Reading mutations in a minibinder against a MoaD/ThiS family protein

The target is a MoaD/ThiS family protein from the Terrabacteria group.

Target sequence: MQIEVSIPSMLRDCTKGKVKFPLEAQMLDEAISQIIIDYPLLRVHLYTESGELRKHVLIFYNDESIAWLERLDIPLQAGDRIMVFQAVSGG

Starting binder sequence: PADDLSPEEKRRLLHLLAPALAVNVYSGDPERKRRARDRVAEVAKRSRLARRLFDIYEANKDGDEASLQRLAGEFFEILEQ

All structures and outcomes here are computed predictions, and none has been tested by experiment.

With the starting binder as the reference, what does L68M do in its helix 4?

Prediction: Predicted affinity falls. Leucine and methionine both only graze target F85. Elsewhere, binder F76 picks up target H56, but binder L21 loses target F85 and binder Y26 loses its packing against target I7 and V84. The flexible methionine may support these helix 1 contacts less well. The reference stays.

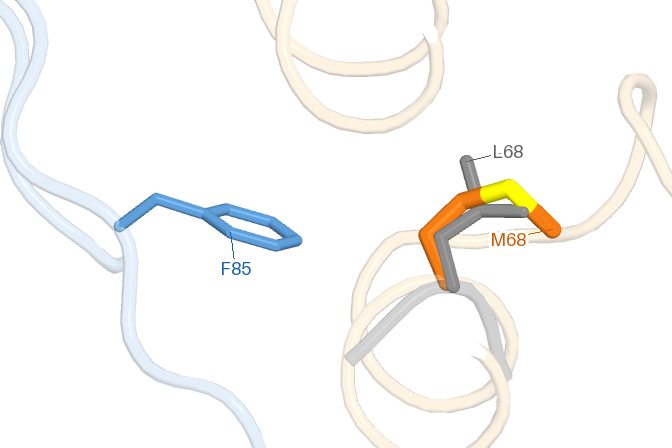
L68M beside target F85, with the old side chain in gray, the new one in orange and target residues in blue. These views use one predicted model apiece and draw its polar contacts as dashes; the discussion ignores those that don't recur across predictions.

What follows from R12H in the binder's helix 1?

Prediction: Predicted affinity is about the same. The arginine lies against target W68, whereas the shorter histidine finds no steady partner. Binder H15 gives up its hydrogen bond to target S65 and packs against target E64. The arginine's contact therefore seems dispensable here, and the reference is unchanged.

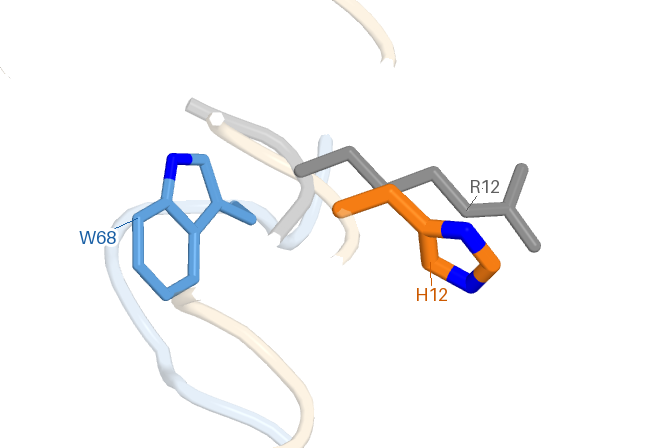
R12H beside target W68.

How does a mutant with R11A in helix 1 and E65V in helix 4 fare?

Prediction: Predicted affinity falls steeply, and the binder cannot be placed with confidence. In the reference, binder R11 only brushes target W68, while binder E65 hydrogen-bonds to target S9, including its backbone. A valine side chain cannot make such bonds, a plausible cause, although the two mutations are not separated. Neither is kept.

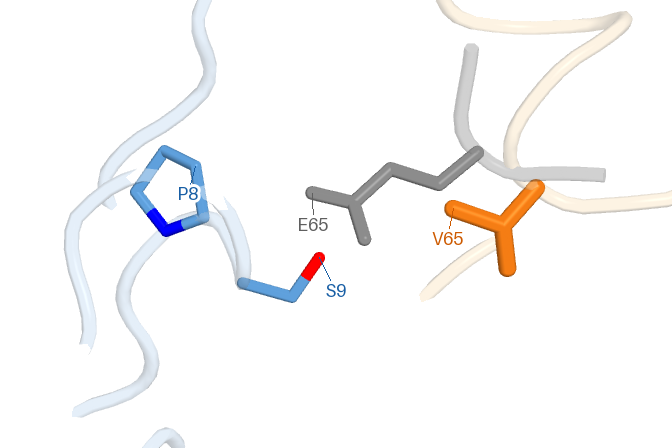
E65V with target P8 and S9.

What happens with Y26L in the binder's helix 1?

Prediction: There is a fall in predicted affinity. The tyrosine rests on target S6, I7, M83, V84 and F85 and hydrogen-bonds to the V84 backbone. Leucine retains only the S6 and M83 packing and a backbone hydrogen bond with target K20. Smaller and lacking a hydroxyl, it seems unable to fill this site, so Y26 stays.

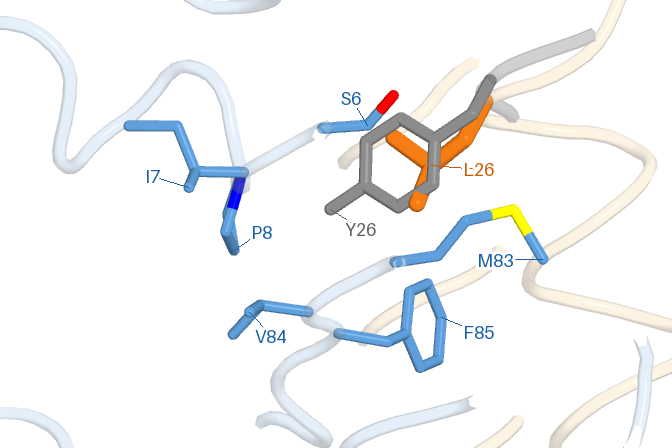
Y26L with target S6, I7, P8, M83, V84 and F85.

Suppose the binder takes A18E in helix 1 and R70L in helix 4. What is the result?

Prediction: Predicted affinity falls. Alanine barely reaches target L58, F60 and F85, while glutamate presses against L58 and F60. Binder position 70 touches target V88 either way. Binder H15 loses target S65, and binder F76 trades target L58 for K55. A charge against a hydrophobic patch may be costly, but R70L could also contribute. Both are dropped.

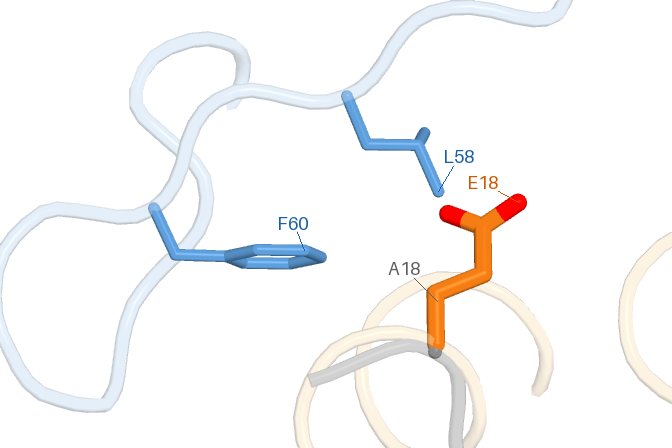
A18E with target L58 and F60.

What is the effect of L21A in the binder's helix 1?

Prediction: The mutant shows a large fall in predicted affinity. Leucine packs against target F85, which alanine is too short to reach steadily. Binder V23 also loses target M83, and binder Y26 loses both its packing and its hydrogen bond with target V84. L21 appears to brace this whole hydrophobic cluster, and it is retained.

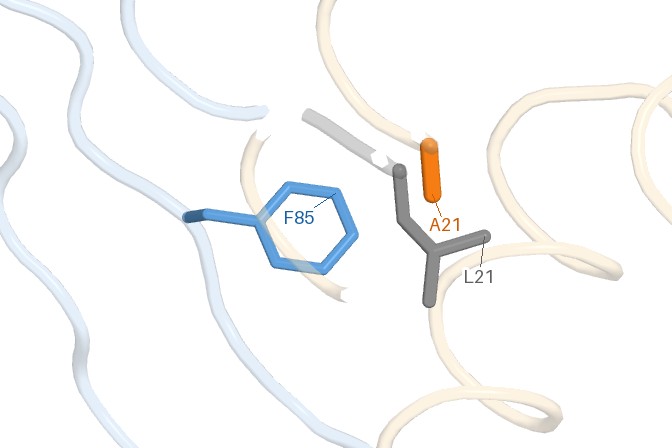
L21A beside target F85.

Back at binder position 12, what does R12M do?

Prediction: Predicted affinity falls sharply. Methionine does not hold the arginine's contact with target W68, and the binder shifts. Binder H15 leaves target S65 and W68, while binder L14, A18 and L21 meet target W68, D63 and F60, respectively. Histidine also lost W68 at no clear cost, so that loss alone cannot explain the result. The reference stands.

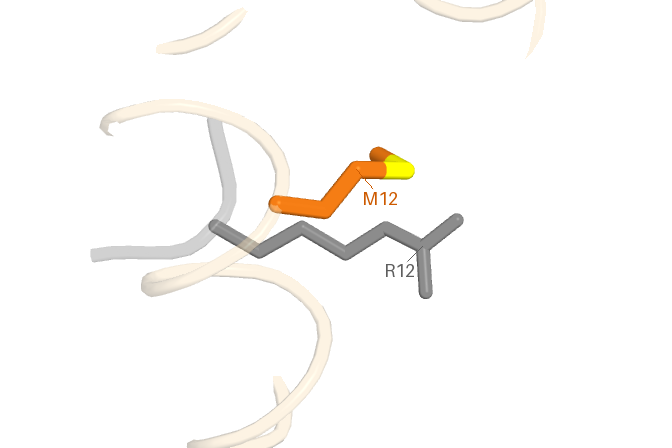
R12M, with the old binder laid onto the new pose and no target residue near enough to draw.

How does Q69S in the binder's helix 4 compare with the reference?

Prediction: Predicted affinity falls. Glutamine packs against target F85 and V88, and its backbone hydrogen-bonds to that of V88. Serine keeps the V88 contacts and adds a hydrogen bond to the target Q86 backbone, but no longer reaches F85. The new bond apparently does not repay the lost packing, and Q69 remains.

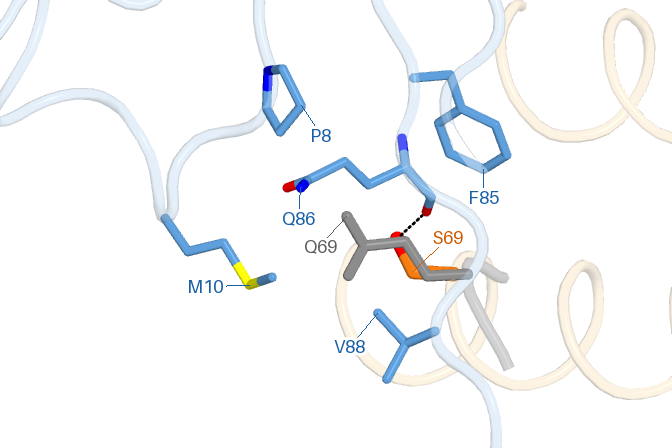
Q69S with target P8, M10, F85, Q86 and V88.

What comes of pairing R12F with L21Q in the binder's helix 1?

Prediction: Predicted affinity falls a long way, and no reliable binding arrangement emerges. The original residues lie against target W68 and F85, respectively. A polar glutamine in the hydrophobic cluster is a reasonable suspect, given L21A, but position 12 can be sensitive too. The pair is discarded.

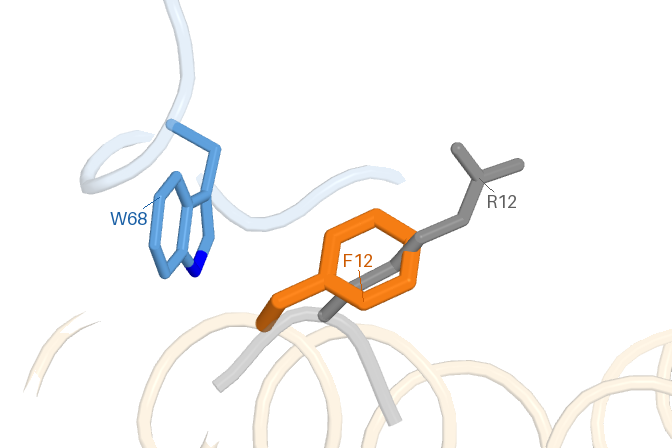
R12F beside target W68.

What if the binder carries L68D?

Prediction: The fall in predicted affinity is large, with no dependable placement on the target. Since the leucine hardly touches target F85, direct contacts explain little. Aspartate is charged and a poor helix former, so it may disturb helix 4 or its packing within the binder. The reference is still the starting design.

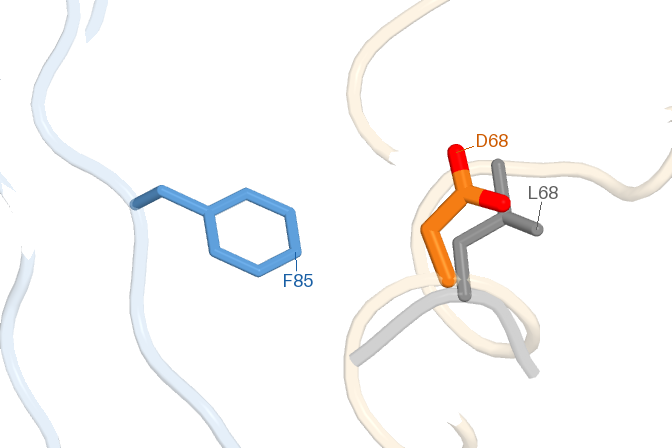
L68D beside target F85.

How does the binder respond to R32H in helix 2 together with L68M?

Prediction: Predicted affinity rises. The arginine forms a salt bridge with target D63 but sits close to the like charge of target R81. Histidine packs against and hydrogen-bonds to both, presumably without that repulsion. M68 still only grazes target F85, and L68M alone was unfavorable, so the gain points to R32H. This mutant becomes the reference, with both mutations.

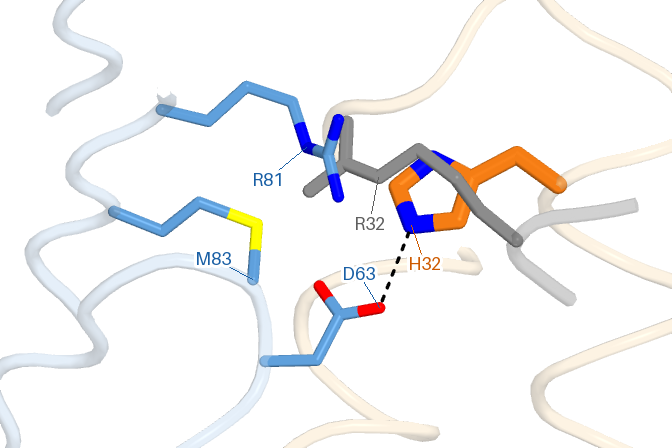
R32H with target D63, R81 and M83.

What do M68L and E77F, both in the binder's helix 4, do to this reference?

Prediction: Predicted affinity rises. The restored leucine remains at the edge of target F85. F77 gives up the glutamate's hydrogen bond to target S89 and finds no steady partner, and binder H15 loses its bond to target S65. These contacts do not explain the gain. Undoing L68M may help, but neither mutation is isolated here. Both enter the reference.

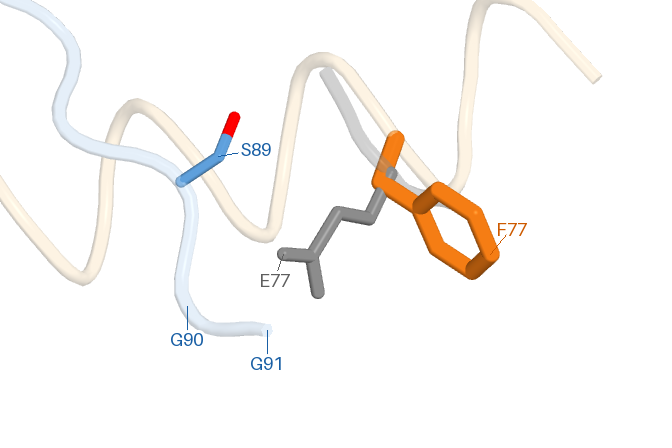
E77F with target S89, G90 and G91.

Where do P19K in helix 1 and E65Y in helix 4 leave the binder?

Prediction: Predicted affinity falls. Binder P19 packs against target F60 and D63; lysine keeps F60, reaches M83, forms a salt bridge with D63 and hydrogen-bonds to the N62 backbone. Binder Y65 packs against target P8, S9 and F85 but lacks the glutamate's hydrogen bonds to S9. Their loss may outweigh the new contacts, though either mutation could be responsible. Neither is adopted.

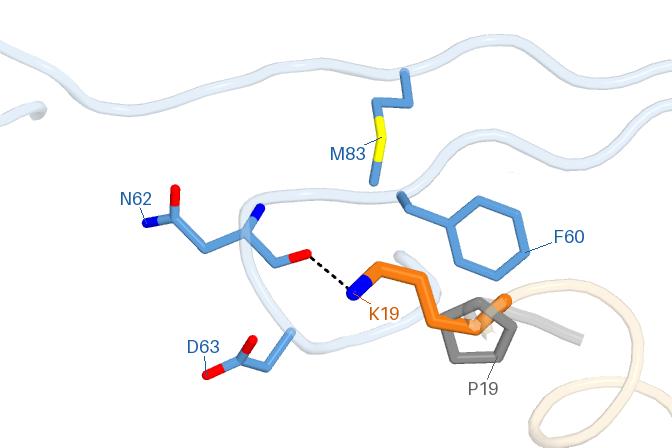
P19K with target F60, N62, D63 and M83.

What happens when the binder combines H32R with F76I in helix 4?

Prediction: Predicted affinity hardly moves. Arginine regains its salt bridge with target D63 and its closeness to target R81. Binder F76 packs against target L58 and A87, whereas isoleucine barely meets A87. The contacts do not explain the even result, which suggests that the advantage of H32 depends on context. The reference keeps H32 and F76.

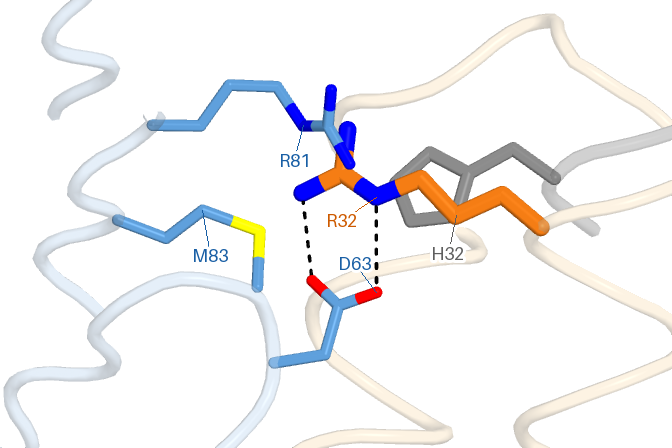
H32R with target D63, R81 and M83.

What does P19L do in the binder's helix 1?

Prediction: Predicted affinity rises. Leucine packs against target F60 and D63, as proline does. Binder E8 now reaches target W68, binder R12 forms a salt bridge with target E64, and binder H15 meets target L58, while binder A18, A22 and V25 lose some packing. Replacing proline may let the helix settle more favorably, with a hydrophobic side chain still on F60. P19L joins the reference.

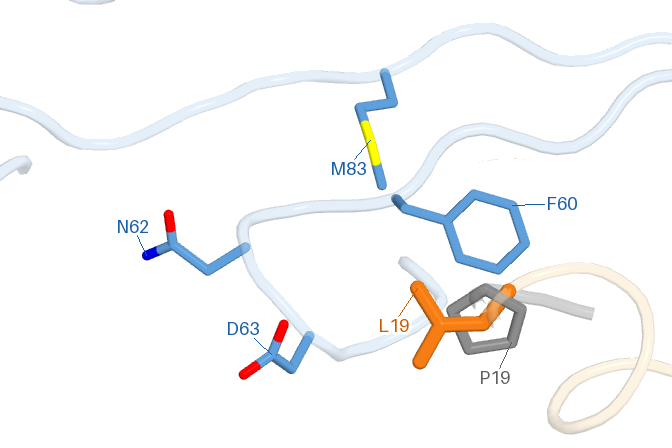
P19L with target F60, N62, D63 and M83.

How do R12K and V25L, both in the binder's helix 1, play out?

Prediction: Predicted affinity holds roughly steady. Lysine stays against target W68 but lacks the arginine's salt bridge with target E64. Leucine packs against target F85, which valine only skims, while binder Y26 loses its packing with target V84 and F85. Gains and losses may cancel, and the reference is unchanged.

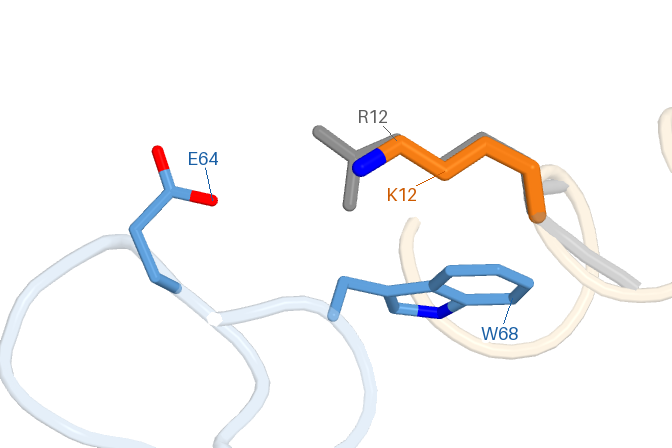
R12K with target E64 and W68.

What is the outcome of R12L with Q69M in the binder?

Prediction: Predicted affinity falls. L12 keeps the contact with target W68 but cannot form a salt bridge with target E64. M69 preserves the glutamine's contacts with target F85 and V88 and adds P8 and Q86. Broader packing is evidently no guarantee of improvement, though the cost cannot be assigned to either mutation. Both are left behind.

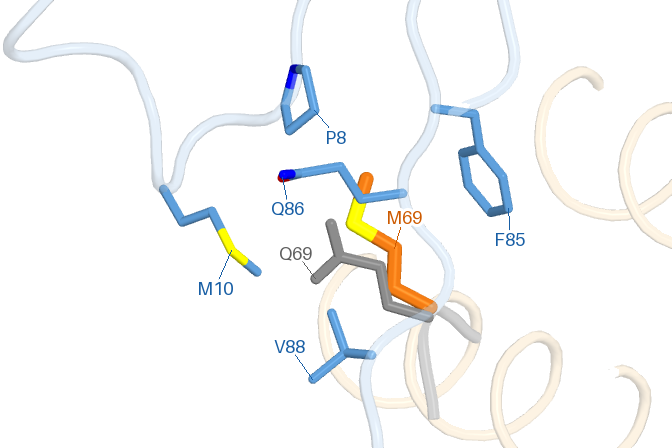
Q69M with target P8, M10, F85, Q86 and V88.

What does E65N do in the binder's helix 4?

Prediction: This mutant's predicted affinity falls. Glutamate packs against and hydrogen-bonds to target S9, but the shorter, neutral asparagine scarcely reaches it. Binder Y26 also loses target F85. Polarity alone seems insufficient, and the position probably needs glutamate's reach or charge. E65 stays.

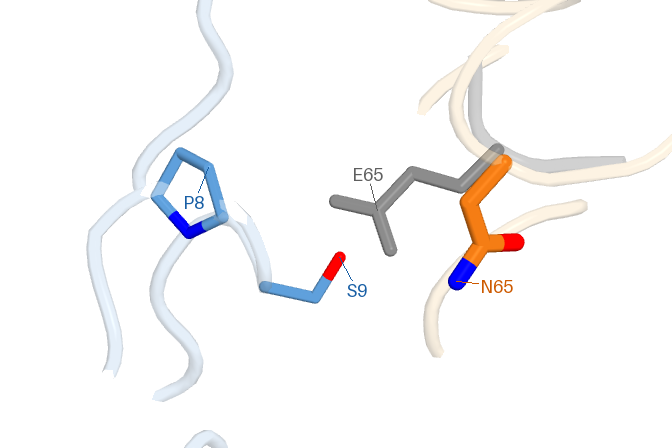
E65N with target P8 and S9.

How does the binder fare with R12Y?

Prediction: Predicted affinity is essentially unchanged. Tyrosine packs against target W68, as arginine does, without the salt bridge to target E64. That bridge appears dispensable, at least with an aromatic ring in its place. The reference keeps R12.

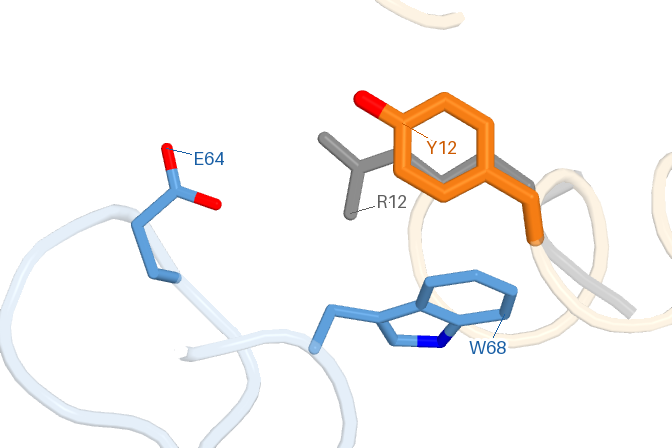
R12Y with target E64 and W68.

The best design overall carries P19L, R32H and E77F, with leucine restored at position 68. Its predicted affinity is far above that of the start, and its interface is modelled with confidence.

Final binder sequence: PADDLSPEEKRRLLHLLALALAVNVYSGDPEHKRRARDRVAEVAKRSRLARRLFDIYEANKDGDEASLQRLAGEFFFILEQ

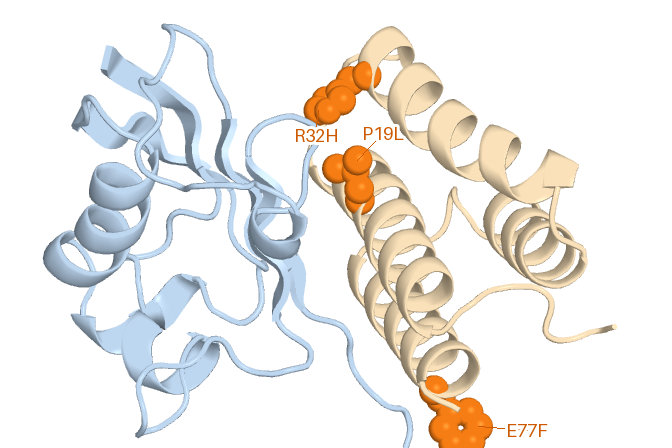
The final complex, with the target in pale blue, the binder in pale orange and side chains that differ from the start as orange spheres.

The predictions favor a binder that covers the target's hydrophobic strand face around L58, F60, M83 and F85. Binder L21 and Y26 are central: position 21 wants enough hydrophobic bulk to reach F85, and position 26 an aromatic ring that can also hydrogen-bond to the target backbone. Leucine is preferred to proline at binder position 19, against target F60.

Around that face, the predictions favor binder E65 for bonding to target S9, binder Q69 for reaching target F85 and V88, and, with some dependence on context, binder H32 between target D63 and R81. Binder position 12, by target W68, tolerates arginine, histidine, tyrosine and probably lysine, but fares poorly with methionine. Binder position 68 does best as leucine despite scant target contact, while the value of F77 is unresolved.

The predictions argue against shortening binder residues 21, 26, 65 or 69, against aspartate at position 68 and, less certainly, against placing charged or polar side chains on the hydrophobic face at positions 18 and 21.